An antibody Fv against a bacterial DUF1874 domain-containing protein

Let's begin with a glutamate. It is the very last residue of our target, a bacterial DUF1874 domain-containing protein, and it puts negative charge at one edge of the site we are looking at. From there the site runs across several strands, past an arginine and some leucines, to a helix with small alanines on its face.

Here is the target: MQPISTTPASLPIGIFNGTVVTTDGLYRVQQISVEAARALVSNQAITSAVGHQAAAHLISEILGVFVAENRIQFIQQPGQLAIAIKLNIRPPEGAVLSKEEMLSIGYTLRLIERLE

And here is the starting Fv: VH: EVQLQESGAELMKPGASVKISCKATGYNILVLYMEWIKQRPGHSLEWIGEIFPDSGEAYYNEKVKGKVTFTADASSNTAYMQLSSLTSEDSAVYYCARTLASDTYWGQGTTLTVSS VL: DIELTQSPATLSVTPGDSVSLSCRASQSVEKMFHWYQQKSHESPRLLIKYISKSASGIPSRFSGSGSGTDFTLSINSVETEDFGVYFCQQSYFNTGTFGGGTKLDIK

Predicted structure:
């Protein structure tokens, strides 16, 4: 029997603001640097679940790729990667922040791998 | 496509040290933990530990503390395991691997022979 | 530490036979239980993950079952490429613990 390709198309990397997964499962969670997060999303398909425009803009600056505002519940699939961004200060909806203001906001980045 | 390529076989004297490499391709090591697994001839597989290269944080099997050191180099996309104070008990095949991910990956193994 | 005890240590069969390999954990490992195959001079290959889920590219003649502490790998109609050593692994405690292996030999 000829092997069928076992490498399905990669699922897009989920991007969301917060710290909590929304589905039961087995997850590996690791804090990562901005350098690692940017390397991961570079030239990769992503899907946003960032529900506020100001947060999406800030997260775009942090990750170095466009992250759209998208008010959905992120449902992470087995084998899918996600980056969770926790902003130390949630900017007001509609706020326009300078680059300096964005850089002064602290944040934590976590890589979430859903194993099962 | 992910591949893990290990360094070549080593023939060493007791008391020496050796450094085994594991180069990843198709995957950014910064976002990837790496496990190391030992197999003595005719024996089972023994988990040695893991490293998370982004932080450099490493976790070791209690039975090998003081014997083994993990490092990683993001610029070469390569993980390393150093074994010190070699004895005949260290003669084995050593694998780098990811066994607790959605898909698994194994290096080809590095044969270490410690001979008086 | 958790122990995984595989039995039998060696199983001699003729191609076409159906066989079952056993692995017992000293404590419940829930569903964090996996099977690997290792052929001579090769790296281990994942066969079954989480008790009963086939890994990518694994023939349907391999199946897994069990729960808690008692687990079974079944091979229906053994083929010549199936000879080698089979290891169980638990990942609930102290990541990476493996059983001692069952060697599947040609009779």
């Amino acid at each position: 029997m000829q092997p069928i390709s076992t490498t399905p198309a990669s699922l897009p990397i989920g991007i969301f603001n917060g710290t909590v997964v929304t589905t039961d499962g087995l997850y590996r969670v690791q804090q990562i640097s901005v350098e690692a997060a940017r390397a991961l999303v570079s030239n990769q398909a992503i899907t946003s679940a960032v529900g506020h425009q100001a947060a999406a803009h800030l997260i775009s600056e942090i990750l170095g790729v466009f992250v759209a505002e998208n008010r959905i519940q992120f449902i992470q699939q087995p084998g899918q990667l996600a980056i969770a961004i926790k902003l130390n200060i949630r900017p007001p909806e509609g706020a326009v922040l300078s680059k300096e203001e964005m850089l002064s906001i602290g944040y934590t980045l976590r890589l979430i791998e859903r194993l099962e | 496509e992910v591949q893990l390529q290990e360094s070549g076989a080593e023939l060493m004297k007791p008391g020496a040290s050796v450094k085994i490499s594991c180069k990843a391709t198709g995957y950014n090591i910064l976002v990837l933990y790496m496990e190391w697994i030992k197999q003595r001839p005719g024996h089972s597989l023994e988990w040695i530990g893991e490293i998370f290269p982004d932080s450099g944080e490493a976790y070791y099997n209690e039975k090998v503390k003081g014997k083994v050191t993990f490092t990683a180099d993001a610029s070469s996309n390569t993980a390393y395991m150093q074994l010190s104070s070699l004895t005949s008990e260290d003669s084995a095949v050593y694998y780098c691997a990811r066994t607790l991910a959605s898909d698994t990956y194994w290096g080809q193994g590095t044969t270490l022979t410690v001979s008086s | 530490d958790i122990e995984l005890t595989q039995s039998p240590a060696t199983l001699s069969v003729t191609p076409g036979d159906s066989v079952s390999l056993s692995c017992r954990a000293s404590q419940s490992v829930e569903k964090m239980f996996h099977w690997y195959q290792q052929k001579s001079h090769e790296s281990p290959r994942l066969l079954i993950k989480y008790i009963s889920k086939s890994a990518s590219g694994i023939p349907s003649r391999f199946s897994g079952s069990g729960s808690g502490t008692d687990f079974t790998l079944s091979i229906n109609s053994v083929e010549t490429e199936d000879f080698g050593v089979y290891f169980c692994q638990q990942s609930y405690f102290n990541t990476g613990t493996f059983g001692g292996g069952t060697k599947l030999d040609i009779k």

Every structure and every change in binding you will hear about comes from a computational model, and none is measured. Numbering is sequential along each chain, rather than by an antibody scheme. Binder residues carry VH or VL, and all others belong to the target.

At the start, VH Leu30 and VH Val31 in CDR-H1 lie against the helix at Ala36, with the valine also reaching Leu40. VH Tyr33 rests on Arg28, which forms a salt bridge with VH Glu50. In CDR-H2, VH Phe52 covers Gln30 and Ile32, and VH Asp54 hydrogen-bonds to Ser33. In CDR-H3, VH Arg98 pairs with Glu113. VL Met32 and VL Tyr50 meet Leu26, while VL Tyr50 and VL Lys53 meet that terminal glutamate, Glu116. A script chooses the mutations, and each design is compared with the best so far, which I'll call the parent sequence.

Design 1. The predicted binding call for VH Ser102His is a loss. In the parent sequence this CDR-H3 serine just grazes Gly79, Glu113, Arg114 and Leu115. With histidine, the model cannot place the Fv reliably, so we have no new contacts to read. A reasonable inference is that a ring is too bulky for a spot so close to the target's last strand.

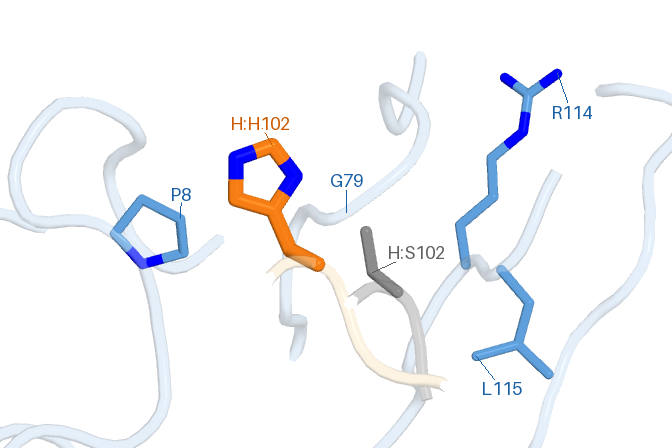
VH Ser102His near Gly79, Arg114 and Leu115, with the old side chain in gray, the new one in orange and the target's residues in blue. Here and below, any dashes link polar atoms that lie close in one sampled model; the text follows the consensus of the predictions, so the two can differ.

Design 2. Carrying VH Asn28Ser/Thr99Asp/Ser102Gly, the binder is predicted to form a much weaker interaction than the parent sequence does. VH Asn28 only brushes Ala39, VH Thr99 has no lasting contact, and VH Ser102 touches lightly. No dependable pose emerges for the variant. The aspartate might be unwelcome in a loop that faces Glu113, but with three mutations at once we cannot assign the blame.

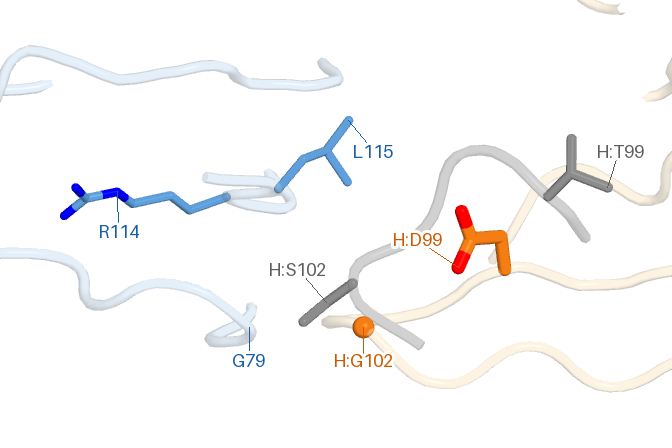
VH Ser102Gly and VH Thr99Asp, laid onto the parent's pose, with Gly79, Arg114 and Leu115.

Design 3. The computed outcome of VL Ser91Thr is no real change in binding. Neither serine nor threonine at this CDR-L3 position keeps in touch with the target, so the extra methyl group apparently has nothing to gain or disturb. We keep the serine.

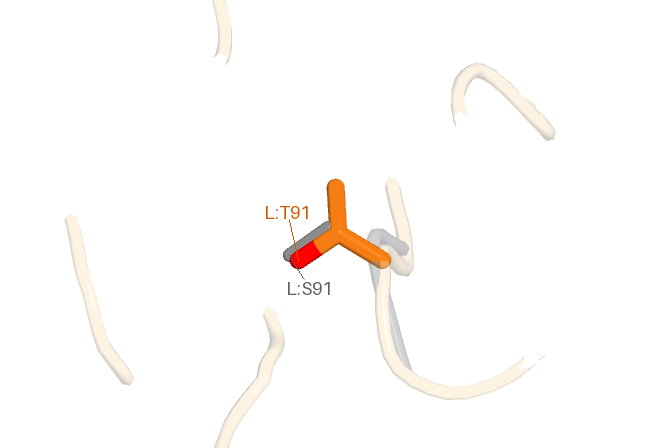
VL Ser91Thr, with no target residue close enough to be drawn.

Design 4. For VH Asn28Ser/Ala58Thr/Ser102Gly, the model's binding call is a loss. VH Ala58, in CDR-H2, makes no regular contact with the target, and again the pose is uncertain. This design shares two mutations with design 2, but it tests neither alone, so one of them could be harmful while the other is perfectly acceptable.

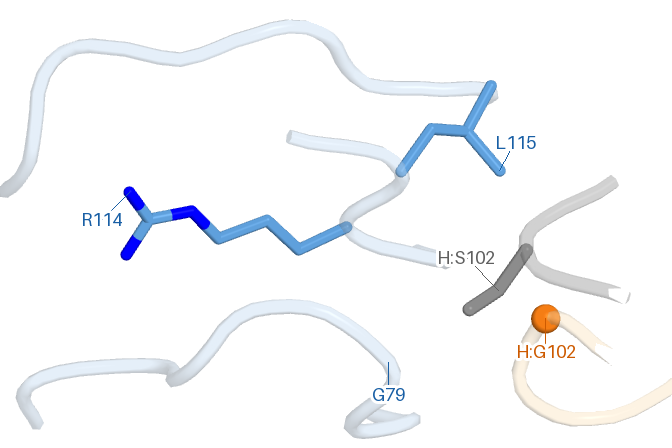
VH Ser102Gly beside Gly79, Arg114 and Leu115.

Design 5. With VH Asn28Lys/Val31Asn/Phe52Met, the modelled interaction is far weaker than that of the parent sequence. Think about what the old residues do: the valine sits on Ala36 and Leu40, and the phenylalanine on Gln30 and Ile32. The variant has no trustworthy pose. Putting a polar amide against a nonpolar helix face is a plausible cost, although the other two mutations may contribute.

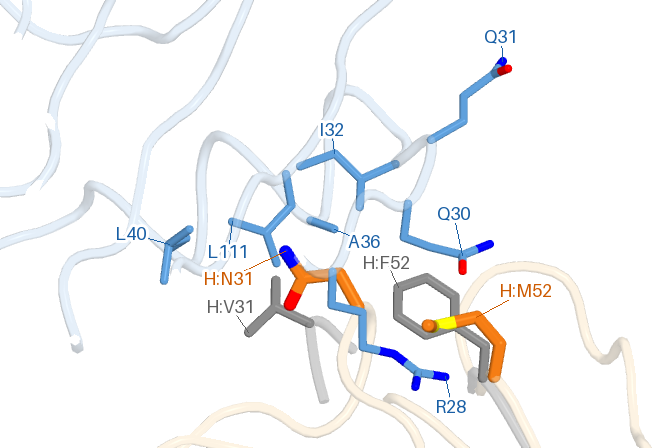
VH Phe52Met and VH Val31Asn, laid onto the parent's pose, with Arg28, Gln30, Ile32, Ala36 and Leu40.

Design 6. The predicted outcome of VH Tyr33Lys/Asp54Thr is a large loss of binding. The tyrosine lies against Arg28, and the aspartate hydrogen-bonds to both the backbone and the side chain of Ser33. We get no settled structure, but chemistry offers suspects. Lysine would bring a positive charge up to an arginine, and threonine lacks the carboxylate that accepts those hydrogen bonds so well.

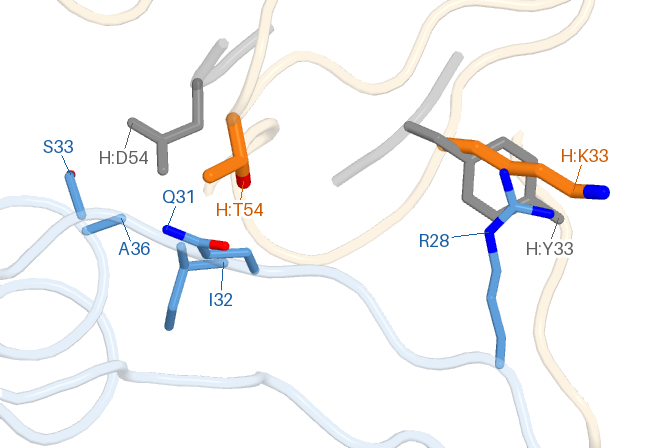
VH Asp54Thr and VH Tyr33Lys, laid onto the parent's pose, with Arg28, Ser33 and Ala36.

Design 7. The computed call for VH Leu30Tyr/Phe52Ile is no change in binding. Tyrosine rests on Ala36 just as leucine does. Isoleucine gives up the ring's packing on Gln30 and Ile32 and merely skims Arg28 and Gln30, while the Fv shifts on the target. Either both positions are forgiving or the effects cancel. The parent sequence stays.

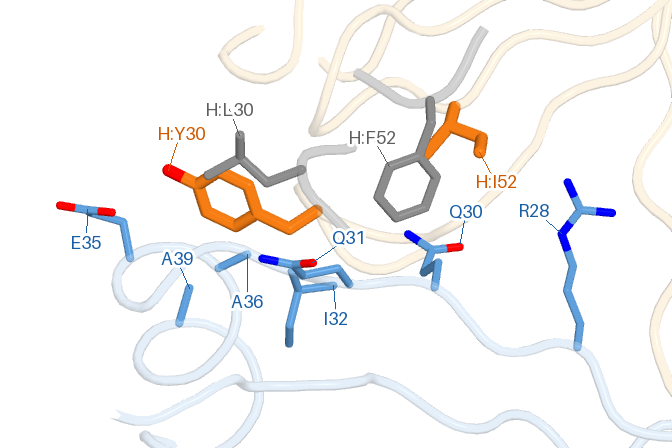
VH Leu30Tyr and VH Phe52Ile, with Arg28, Gln30, Ile32, Glu35 and Ala36.

Design 8. Carrying VH Leu100Ile, the binder is expected to hold the target more weakly than the parent sequence does. The leucine has only a glancing contact with Leu115, and the isoleucine variant cannot be positioned with confidence. The contacts don't explain this one. Possibly branching next to the backbone changes the shape of CDR-H3.

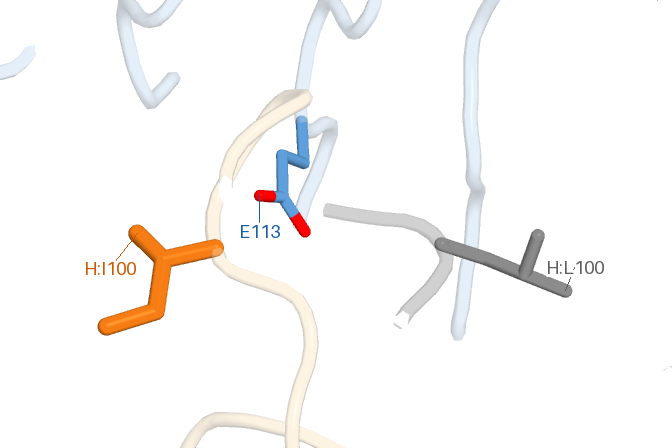
VH Leu100Ile, laid onto the parent's pose, with Glu113.

Design 9. The modelled outcome of VH Tyr33Asp/Leu100Phe with VL Tyr50Lys is a loss of binding. Two tyrosines go at once, the VH one from Arg28 and the VL one from Leu26 and Glu116. On paper, aspartate complements the arginine and lysine the glutamate, yet no clear pose results. Matching charges may be a poor substitute for broad ring surfaces, though the new phenylalanine could also be responsible.

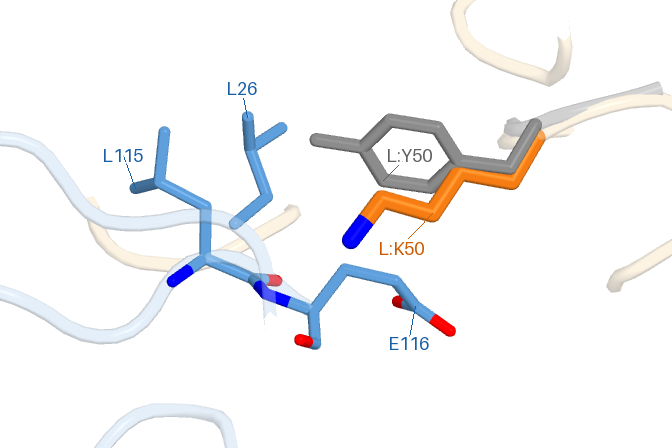
VL Tyr50Lys, laid onto the parent's pose, with Leu26, Leu115 and Glu116.

Design 10. The predicted binding call for VH Leu100Arg with VL Met32Thr/Lys53Arg is a gain. VL Arg53 keeps the lysine's packing and salt bridge with Glu116, and its guanidinium group is well suited to a carboxylate. The Fv shifts, and the backbone of VH Ser102 picks up a hydrogen bond to Glu113. But notice the apparent costs: VL Thr32 hardly reaches Leu26, VH Arg100 comes near the like charge of Arg28, and VH Glu50 loses its salt bridge. We cannot credit any single mutation, and all three go forward in the new parent sequence.

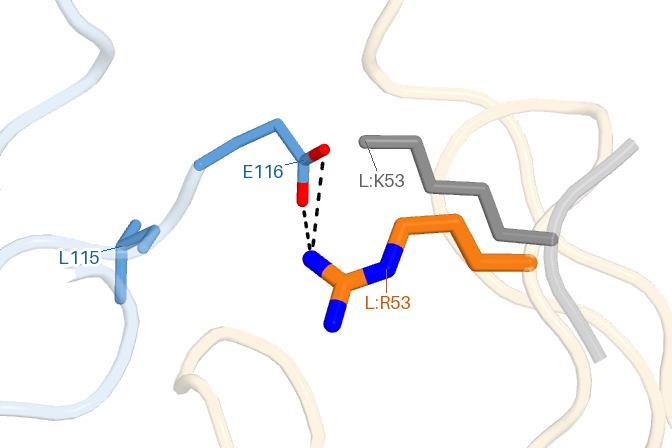
VL Lys53Arg beside Leu115 and Glu116.

Design 11. With VH Leu30Val/Asp54Ser/Arg100Asn, the computed interaction is much weaker than that of the parent sequence. The leucine on Ala36 is shortened, the aspartate at Ser33 is replaced, and the pose becomes unreliable. Removing the positive charge near Arg28 does not rescue the combination. As in design 6, a large loss accompanies replacing VH Asp54, which suggests, without proving it, that the carboxylate matters.

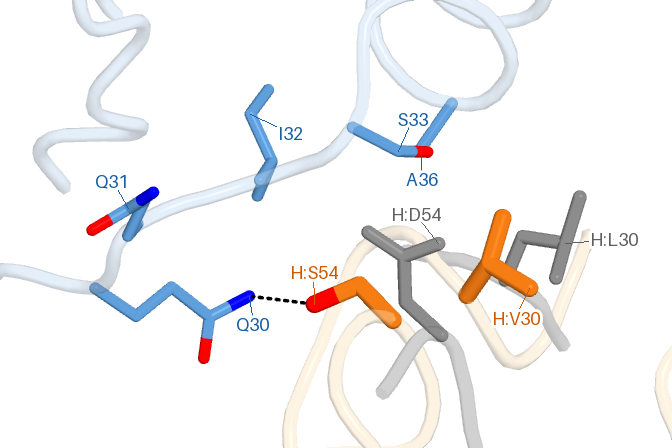
VH Asp54Ser and VH Leu30Val, with Gln30, Ile32, Ser33 and Ala36.

Design 12. The expected outcome of VL Arg53Glu is a large loss of binding. Here we have a single mutation, so we know where the effect starts. The arginine lies along Glu116 and forms a salt bridge with it. The variant yields no convincing pose, and the natural reading is that we have traded attraction for repulsion between two acids.

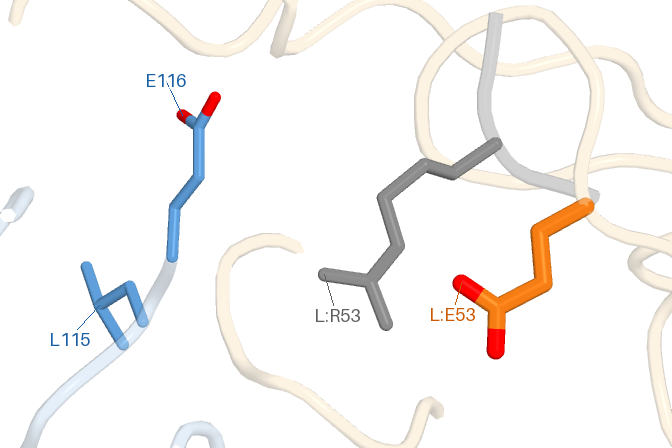
VL Arg53Glu with Leu115 and Glu116.

Design 13. For VH Phe52Gln, the model calls binding unchanged. In this parent sequence the ring lies on Arg28 and Gln30. Glutamine keeps the Gln30 contact, and the pose adjusts. Together with design 7, this suggests that an aromatic ring is optional here, perhaps because these target neighbours are polar and flexible. Phenylalanine is retained.

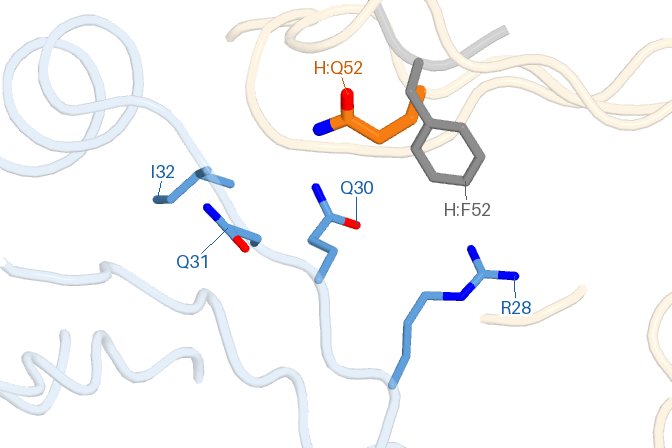
VH Phe52Gln with Arg28, Gln30, Gln31 and Ile32.

Design 14. Carrying VH Ser102Gly/Thr104Val, the binder is predicted to form a stronger interaction than the parent sequence does. Locally, we lose things: serine hydrogen-bonds to Glu113 and presses on Leu115, whereas glycine only brushes Leu115. Neither residue at VH 104 has a steady target contact. So look at the whole Fv, which moves. VH Asn28 settles on Ala39, VH Tyr33 hydrogen-bonds to Arg28, and VH Glu50 recovers its salt bridge. VH Arg100 leaves the vicinity of Arg28, while VH Arg98 lets go of Glu113. I infer that the altered loop lets the Fv seat better. Both mutations are kept, and the glycine, present in two earlier losses, evidently works in this setting.

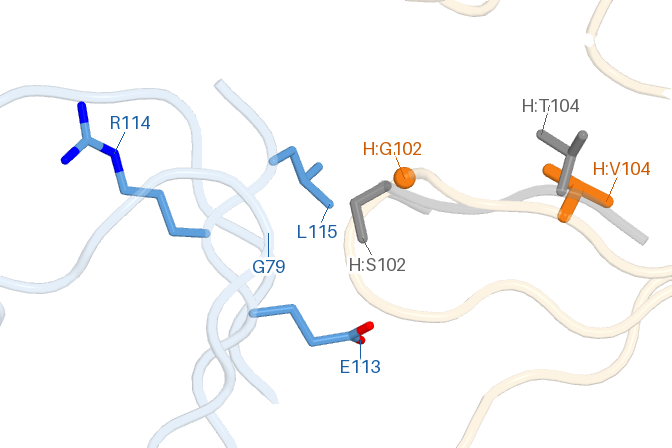
VH Ser102Gly and VH Thr104Val, with Gly79, Glu113, Arg114 and Leu115.

Design 15. The computed outcome of VH Asn28Ser/Leu32Ile is a loss of binding. The shorter serine scarcely reaches Ala39, where asparagine makes good contact, and VH 32 stays at the fringe of Glu113. Elsewhere, VH Arg100 trades Leu81 for a hydrogen bond to Gln44, and VL Tyr50 comes off Leu26. The lost packing probably outweighs the new bond. Every design replacing VH Asn28 has fared worse, though always with other mutations present.

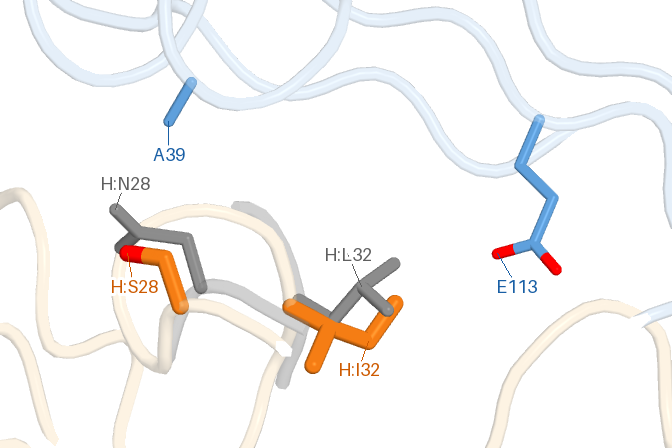
VH Asn28Ser and VH Leu32Ile, with Ala39 and Glu113.

Design 16. The modelled binding call for VH Thr99Asn is a gain. Old and new residues alike make only slight contact with Glu113, so the local contacts don't explain it. Further away, VH Phe52 gains Leu111 and VL Arg53 gains Pro78, while VH Tyr33 loses its hydrogen bond to Arg28. The effect probably passes through the shape of CDR-H3. Unlike the aspartate of design 2, asparagine brings no negative charge toward Glu113. It joins the parent sequence.

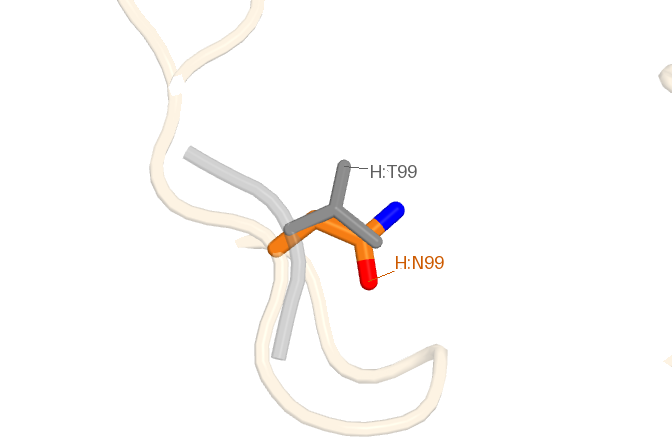
VH Thr99Asn, with no target residue near enough to be shown.

Design 17. With VL Thr32Arg, the predicted interaction matches that of the parent sequence. The long arginine reaches Leu26 and lies against it, as the original methionine does and threonine hardly can. That contact seems to be worth little, so threonine stays.

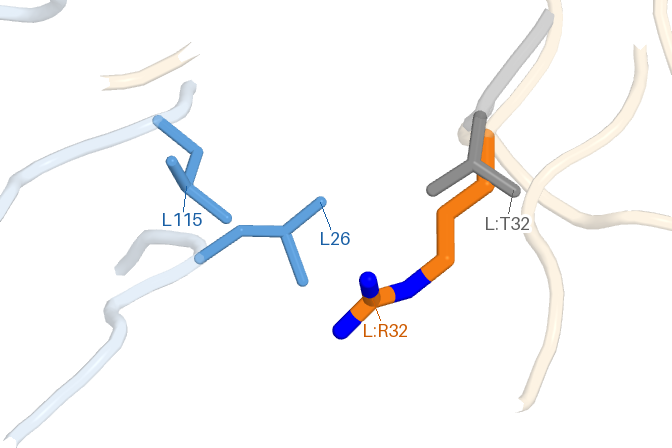
VL Thr32Arg with Leu26 and Leu115.

Design 18. The computed outcome of VH Leu30Phe with VL Arg53Ala is a large loss of binding. The leucine lies on Glu35 and Ala36. The arginine rests on Pro78, hydrogen-bonds to the Leu115 backbone and pairs with Glu116, a job alanine cannot do. There is no reliable pose to inspect. Since design 7 tolerates a ring at VH 30 and design 12 shows how sensitive VL 53 is, the missing arginine is the likelier cause.

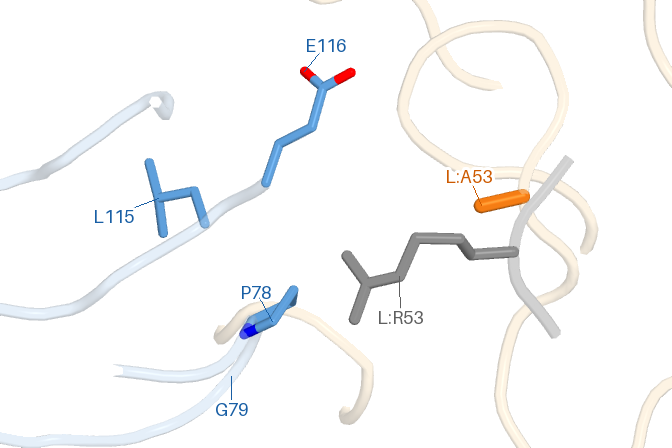
VL Arg53Ala with Pro78, Gly79, Leu115 and Glu116.

That leaves design 16 as the best overall, carrying VH Thr99Asn/Leu100Arg/Ser102Gly/Thr104Val and VL Met32Thr/Lys53Arg. It is predicted to bind far better than the starting Fv, with an interface modelled at moderate confidence.

Here is its sequence: VH: EVQLQESGAELMKPGASVKISCKATGYNILVLYMEWIKQRPGHSLEWIGEIFPDSGEAYYNEKVKGKVTFTADASSNTAYMQLSSLTSEDSAVYYCARNRAGDVYWGQGTTLTVSS VL: DIELTQSPATLSVTPGDSVSLSCRASQSVEKTFHWYQQKSHESPRLLIKYISRSASGIPSRFSGSGSGTDFTLSINSVETEDFGVYFCQQSYFNTGTFGGGTKLDIK

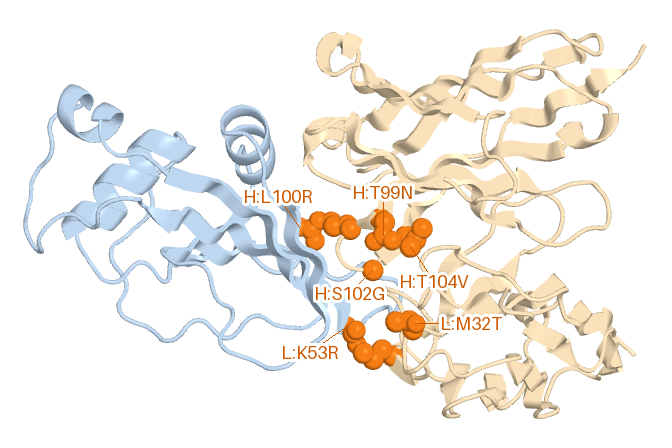
The whole final complex, with the target in pale blue, the binder in pale orange and the side chains that differ from the start as orange spheres.

So what does this target want? Most clearly, the predictions favor a long, positive side chain at VL 53 facing Glu116, with arginine also reaching Pro78 and the Leu115 backbone. Beside it, they favor keeping VL Tyr50 over Leu26, Leu115 and Glu116.

On the VH side, the favored arrangement has Tyr33 and Glu50 meeting the target's Arg28, and Asp54 accepting hydrogen bonds from the target's Ser33. The helix face is covered by VH Asn28 and the nonpolar VH Leu30 and VH Val31. The support for these comes from the modelled contacts and from combined mutations, so hold it more loosely.

In CDR-H3, the predictions favor VH Asn99, along with VH Arg100, VH Gly102 and VH Val104, which arrive in combinations. That loop lays VH Arg100 on Leu81 and brings the backbone of VH Ala101 into a hydrogen bond with Glu113. VH 52, VL 32 and VL 91 appear to allow some choice. The model argues against an acid at VL 53, histidine at VH 102 and isoleucine at VH 100, and more tentatively against shortening VL 53 or exchanging the interface tyrosines for charges.